# Tuning a nanobody against a bacterial PIN domain

The target, a bacterial PIN domain-containing protein, presents a chemically mixed surface. Leucine, valine and methionine side chains lie near acidic residues and loops with exposed backbone. A binder has to cover nonpolar groups while replacing the hydrogen bonds that polar groups lose when water is displaced.

Target sequence: MKILLDTHMLLWALTDDPKLPQKAREIIEQDENDIYYSMISLWEIELKHLLHPLQMMVNAEVVRRYCEEAGLRQLPIHEKHIFTLHTLVRPDHVKPHKDPFDRLLICQAKCENMLFLTHDGLLVDYNEPCVCVV

The starting binder, a 121-residue nanobody: QVQLVESGGGLVQAGGSLRLSCAASGFDILFRSIHWYRQAPGKEREWVAAISGLGDSTHYADSVKGRFTISRDNAKNTVYLQMNSLKPEDTAVYYCNVQLLRRFRGGRDYWGQGTQVTVSS

Computed backbone of the complex, before any changes:
């Protein structure tokens, strides 16, 4: 199965952070799963590094190198991912969803038939089958 | 190639303090979670604390929360465990450990040789 990690899950998996949920560890460690990270996550990491370098002490190029060493597959951005944004809807009464990066990541997973692994419970409100909250 | 070396252990009286060091080589501590474990004679190895890579989060066992502080010095590639208000039950060999998911590390954990902490009553 193809698994796309959200940005926090990517960082937690690369470092084996205690915050990585047990369910996520099990999914990532299954040999039949192909684990992907997105160029969108690299963009988010670079912005966080530029804005808050004491909190994100490495840049996106360094994270990309660690992804390659770990054998993760990179998911590039295609225009169909961007065009799919207009299909994402949330019910009017739910909490606003914060993050443009997460919205594009959901669209990538949707287009590429991937499971999108996230810890953000707000993402269930998109009602997208690809969203797996752990 | 990956190596962890603990230091800073010793004999201290109850209520005292020690600072343990874990010097890492062969990898950058920014990209790894570093853990402290301890093992008292005749007991199983017990998790004590962790500091996450790429983030600032720290994690502690309930038995040490409020007394122990984990930190790091990235320039020295070293993690520290500041142990305050020490009790005789803190007596153990303290080990640092770097963990990666099994799939990423090729199936190997890395451990230091340990440093002895003895707290006298």

Residues are numbered sequentially along each chain, without an antibody numbering scheme. All structures here are computed models, and the binding outcomes are predictions drawn from them rather than measurements. Each variant is compared with the baseline, the best design up to that point.

## 1. S33T

Once S33T is in CDR1, affinity is predicted to be higher. The binder's serine hydrogen-bonds to the backbone of target T15 and D16. Threonine keeps the bonds to T15, including one between the two main chains, and trades the D16 bond for contact with target P18. In CDR2, S52 gains a hydrogen bond to target T15, while S57 and H59 gain bonds to target D17.

Threonine retains a hydroxyl and adds a methyl branch, which may help seat the binder against this stretch. S33T joins the baseline.

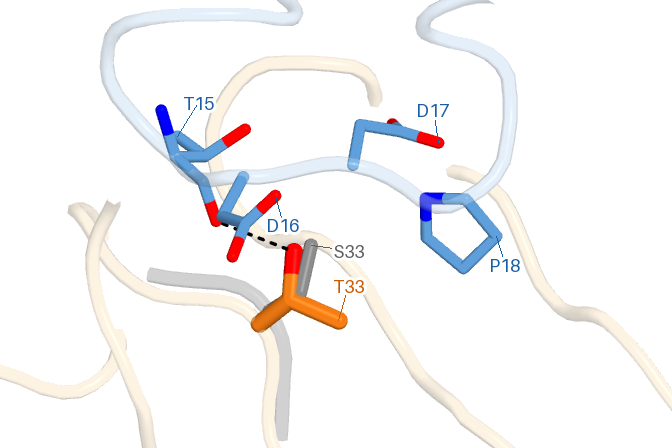
S33T beside target T15, D16, D17 and P18, with the old side chain in gray, the new one in orange and target residues in blue. Dashes in these pictures mark polar contacts in a single prediction; a bond that most other predictions lack is treated as absent in the text.

## 2. F31P

The binder with F31P in CDR1 should bind far less avidly than the baseline. Phenylalanine rests against target V58, V62 and Y66, whereas the proline variant cannot be placed on the target with confidence. Proline removes the aromatic ring and restricts the backbone, and either change could be responsible. F31 stays.

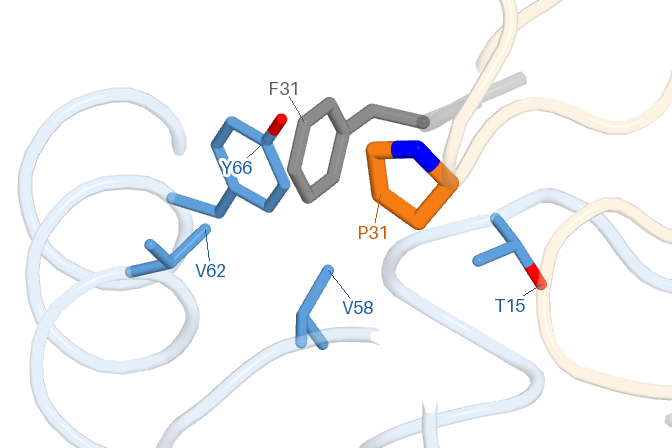
F31P with target T15, V58, V62 and Y66.

## 3. L101V

Predicted affinity for the L101V variant goes down. This CDR3 leucine touches target A13, D16, L20 and E29, but valine makes no lasting contact. The binder also repositions: its F31 leaves target V62 for L11, L14 and T15, its S52 loses the bond to T15, and its L54 parts from V58.

Valine is probably too short to reach the surface that leucine covers, although the movement complicates that reading. The baseline keeps L101.

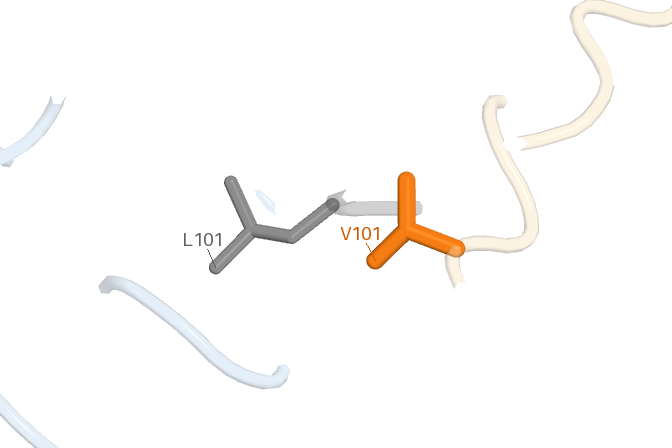
L101V, with the old binder superimposed on the new pose and no target residue near enough to draw.

## 4. Q99Y

Taken on its own, Q99Y in CDR3 appears to favor binding in the model. Glutamine only grazes target T15 and D16. Tyrosine lies against D16 and hydrogen-bonds to target E29, plausibly because its long, rigid ring carries a hydroxyl out to the carboxylate.

The binder repositions here too, with the same gains and losses at F31, S52 and L54 as in variant 3. Since that rearrangement accompanies opposite outcomes, the tyrosine's own contacts are the likelier explanation. Q99Y is carried forward, and later comparisons start from this new pose.

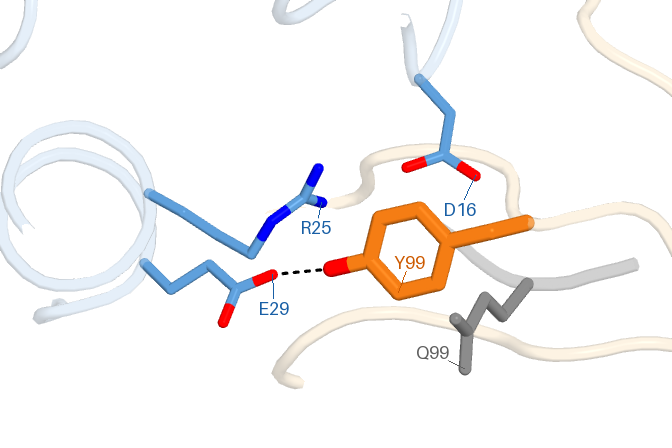
Q99Y with target D16, R25 and E29.

## 5. S52K

With S52K in CDR2, affinity is expected to be lower. Serine hydrogen-bonds to target D17. Lysine forms a salt bridge with that residue, but also brings its positive charge close to target K19. Farther away, the binder's D28 gains a bond to target Y66, while its R103 loses contact with target I35 and bonds to the backbone of I28 and Q30.

Repulsion and the losses in CDR3 may outweigh the salt bridge, so judge a new charge by all its neighbors. S52 is retained.

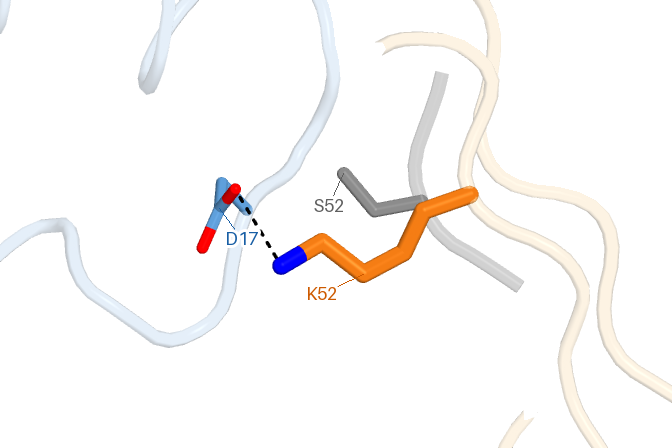
S52K with target D17.

## 6. R103T

The R103T binder should hold the target less avidly than the baseline. This CDR3 arginine hydrogen-bonds to the backbone of target I28, Q30 and N33, touches I35 and G71, and pairs its main chain with that of A70. Threonine keeps the I35 contact and the A70 pairing, and adds bonds to the backbone of A70 and G71, but loses those to I28, Q30 and N33. The binder's R102 gains a bond to target E69's backbone, while its F104 lets go of target D31.

A short hydroxyl side chain seems unable to replace a guanidinium that donates to several carbonyls at once. R103 stays.

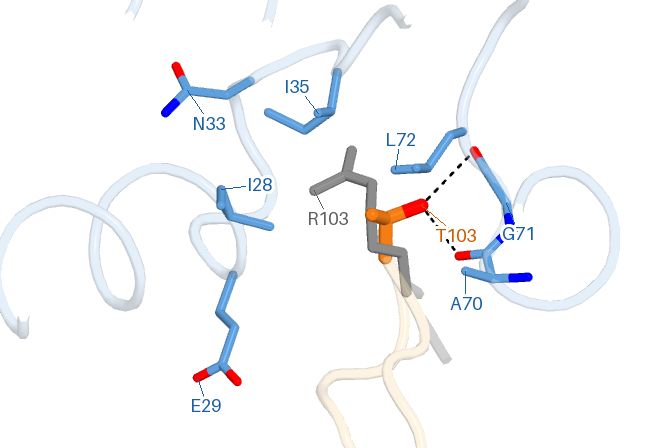
R103T with target I28, E29, N33, I35, A70, G71 and L72.

## 7. F31Y

Predicted affinity falls for the F31Y variant. In the current pose, the binder's F31 sits among target L11, L14, T15, M56, V58, V63 and Y66, a largely nonpolar pocket. Tyrosine touches only M57 and V58 and hydrogen-bonds to the M57 backbone. Its CDR1 neighbor L30 exchanges contact with target M57 for a backbone bond to Y66.

The pocket probably has no room or partner for the added hydroxyl, which would push the ring outward. The baseline keeps phenylalanine.

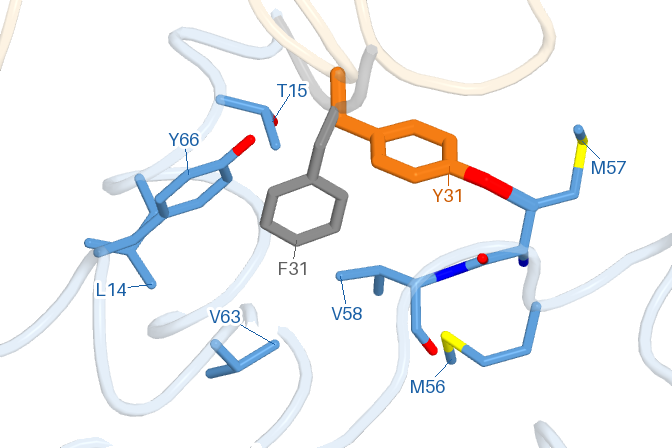
F31Y with target L14, T15, M56, M57, V58, V63 and Y66.

## 8. Y99H

Y99H by itself is predicted to disfavor binding. Histidine only brushes target D16 and lacks tyrosine's bond to E29. Other contacts reshuffle, with binder L101 and R102 picking up target E29, and binder T33, L101 and R103 losing target D16, A70 and I35, respectively.

Like the original glutamine, histidine can hydrogen-bond but is shorter than tyrosine, which suggests that reach matters here. Y99 remains.

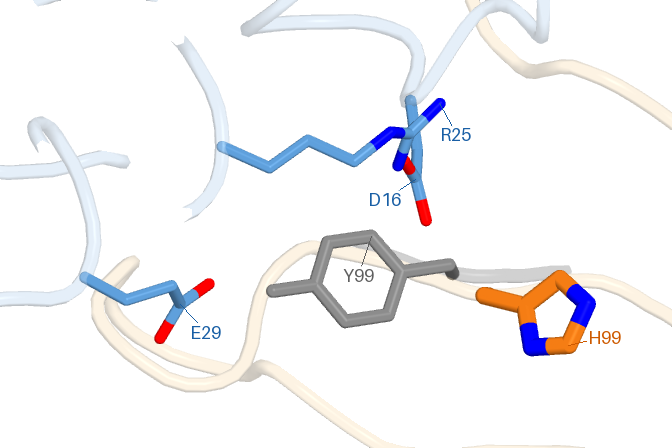
Y99H with target D16, R25 and E29.

## 9. T33V

Once T33V is in the sequence, affinity is predicted to be much lower. In this baseline, the binder's threonine touches target D16 and hydrogen-bonds to the backbone of T15 and D16. Valine keeps only the main-chain bond with T15.

The two residues have nearly the same shape, with a methyl replacing the hydroxyl. That hydroxyl, which serine also has, is therefore probably the essential feature: without it, polar target backbone faces a group that cannot bond to it. T33 is retained.

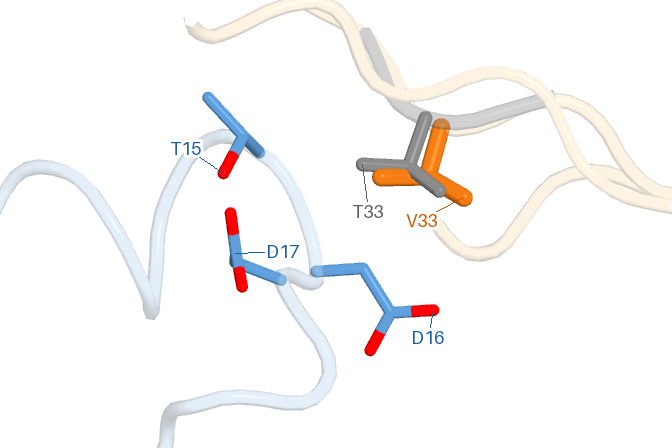
T33V with target T15, D16 and D17.

## 10. R32V

The binder with R32V in CDR1 should bind less avidly than the baseline. Arginine hydrogen-bonds to the backbone of target L14, lies against Y66 and forms a salt bridge with E69. Valine merely skims target T15. In CDR3, R103 also loses target I35, and F104 loses its backbone bond to target D31.

Valine lacks arginine's length, charge and donor groups, and this variant cannot tell us which matters most. R32 stays.

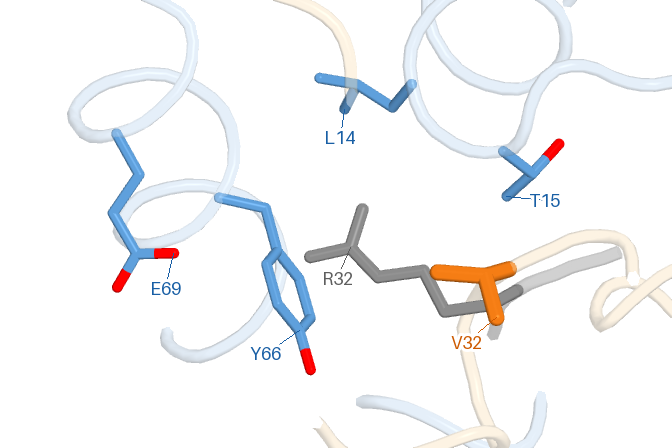
R32V with target L14, T15, Y66 and E69.

## 11. R103G

Predicted affinity for the R103G variant drops sharply. All of the arginine's contacts disappear, leaving glycine with a main-chain bond to target E69. The binder's F104 again loses target D31, while its L54 gains contact with target D17.

Threonine preserves part of this network and is predicted to cost less. Glycine has no side chain and may also loosen CDR3, which fits the larger penalty. The baseline keeps R103.

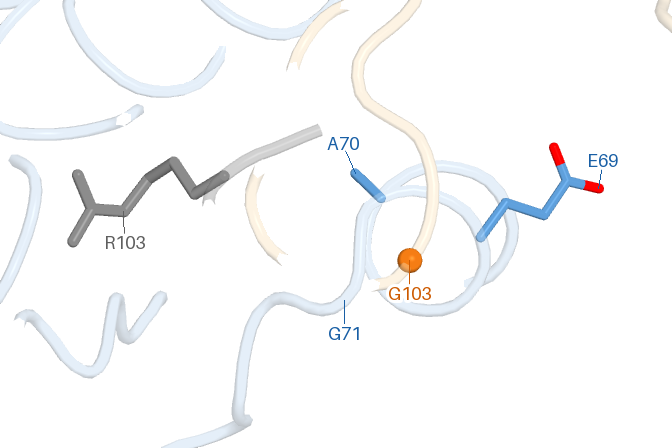
R103G near target E69, A70 and G71, with the old binder superimposed on the new pose.

## 12. S52G

In isolation, S52G appears binding-neutral in the model. Serine's bond to target D17 goes, and glycine makes no persistent contact. The binder's L30 exchanges target M57 for a backbone bond to Y66, its D56 picks up M57, and its T33 stops resting against target D16.

The D17 bond seems dispensable or easily compensated. Lysine's penalty in variant 5 thus probably reflects its added bulk or charge more than the absence of serine. With no predicted gain, S52 stays.

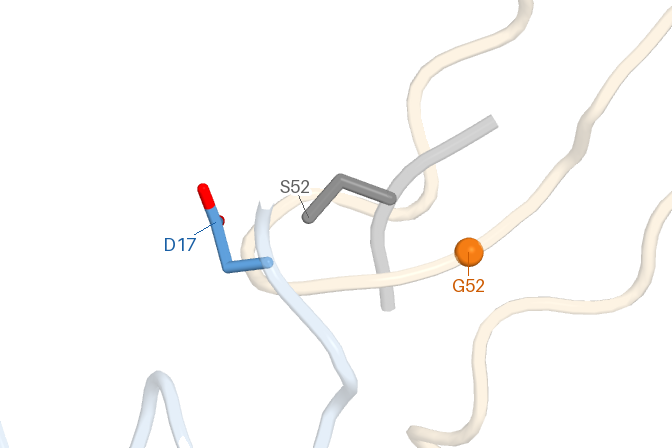
S52G with target D17.

## 13. F104R

With F104R in CDR3, affinity is expected to be higher. Phenylalanine lies against target D31 and bonds to it through its own backbone. Arginine keeps both interactions, adds hydrogen bonds to the backbone of target D31 and N33, and forms a salt bridge with D34. It also approaches the like-charged target R73, and binder R103 loses contact with target G71.

This polar, acidic edge plausibly suits a guanidinium better than a phenyl ring. Unlike lysine in variant 5, the arginine brings extra hydrogen bonds, which may offset the nearby repulsion. F104R joins the baseline.

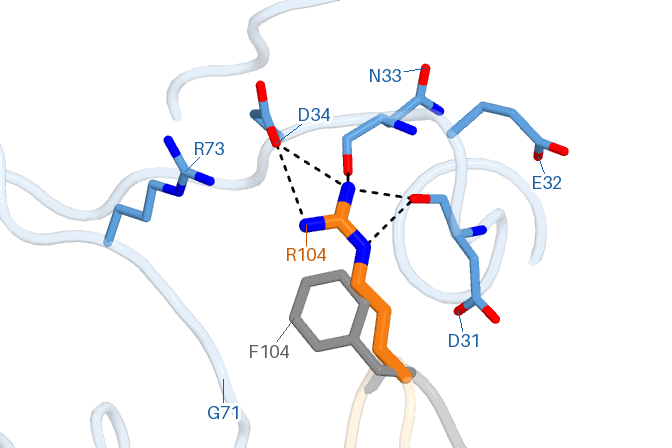
F104R with target D31, E32, N33, D34, G71 and R73.

## 14. S57E

The binder with S57E in CDR2 should bind about as avidly as the baseline. Serine has no stable target contact in this pose. Glutamate forms a salt bridge with target K19, and binder H59 gains contact with target P18.

These additions do not translate into a predicted gain, perhaps because a peripheral ion pair barely repays the cost of shedding water. The baseline keeps S57.

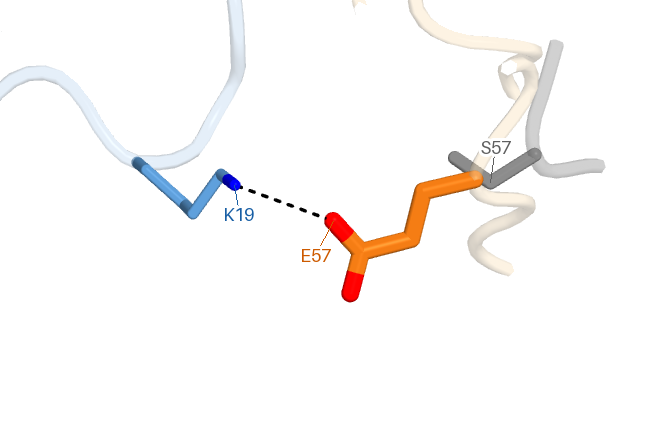
S57E with target K19.

## 15. F31M

Predicted affinity for the F31M variant goes down. Methionine keeps phenylalanine's contacts with target L14, T15, V58, V63 and Y66 but misses L11 and M56. Binder L30 gains a backbone bond to target Y66.

Methionine is suitably nonpolar, yet its slim, flexible chain probably fills the pocket less completely than a flat ring. F31 remains.

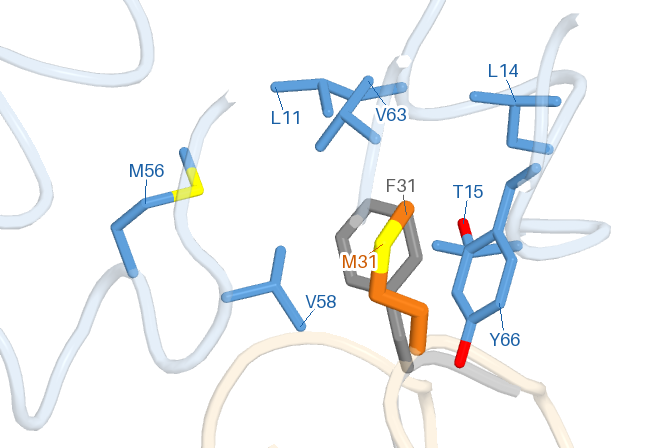
F31M with target L11, L14, T15, M56, V58, V63 and Y66.

## 16. F31L

Taken on its own, F31L is predicted to disfavor binding. Of phenylalanine's partners, leucine reaches only target T15, V58 and Y66. The binder's L30 also loses target M57, and its S52 loses the bond to target D17.

As with methionine, being hydrophobic seems insufficient without the right size and shape. F31 stays.

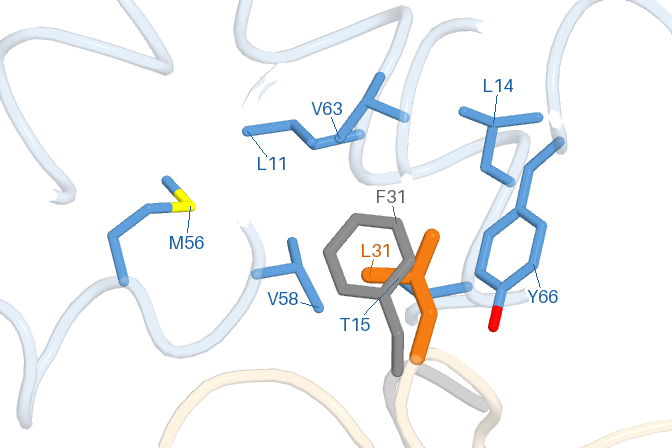
F31L with target L11, L14, T15, M56, V58, V63 and Y66.

## The resulting design

The best design is variant 13, which carries S33T, Q99Y and F104R. It is predicted to bind far better than the starting nanobody, although its modeled interface is only moderately confident.

Final sequence: QVQLVESGGGLVQAGGSLRLSCAASGFDILFRTIHWYRQAPGKEREWVAAISGLGDSTHYADSVKGRFTISRDNAKNTVYLQMNSLKPEDTAVYYCNVYLLRRRRGGRDYWGQGTQVTVSS

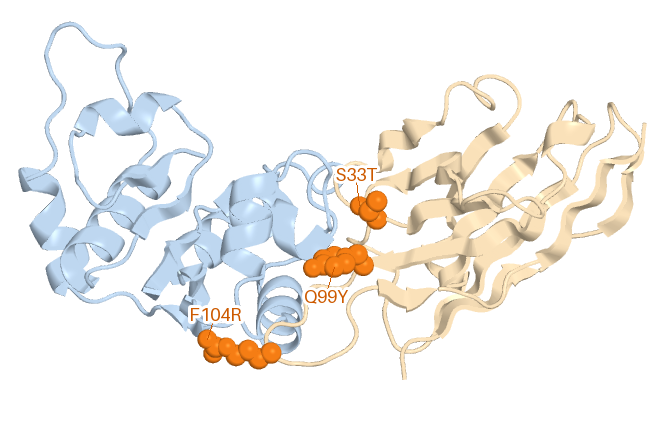
The whole final complex, with the target in pale blue, the binder in pale orange and the side chains that differ from the start as orange spheres.

## What this target wants from a binder

In CDR1, the predictions favor phenylalanine at 31 to fill the nonpolar pocket around target L11, L14, V58, V63 and Y66. Beside it, they favor arginine at 32 to reach target E69, and a small hydroxyl side chain at 33, preferably threonine, for the backbone of target T15 and D16.

In CDR3, they favor reach: tyrosine at 99 to bond with target E29, and leucine over valine at 101, which ends up against target I28 and A70. Arginines at 103 and 104 suit the exposed backbone between target I28 and N33, with the one at 104 also pairing with D34.

The CDR2 positions tested look less influential, since glycine at 52 and glutamate at 57 change little. The predictions argue against lysine at 52, near target K19, and against shortening the side chains at 32, 99, 101 or 103. They also disfavor an added hydroxyl or an aliphatic replacement at 31. The heaviest predicted penalties come from proline at 31, loss of the hydroxyl at 33 and glycine at 103.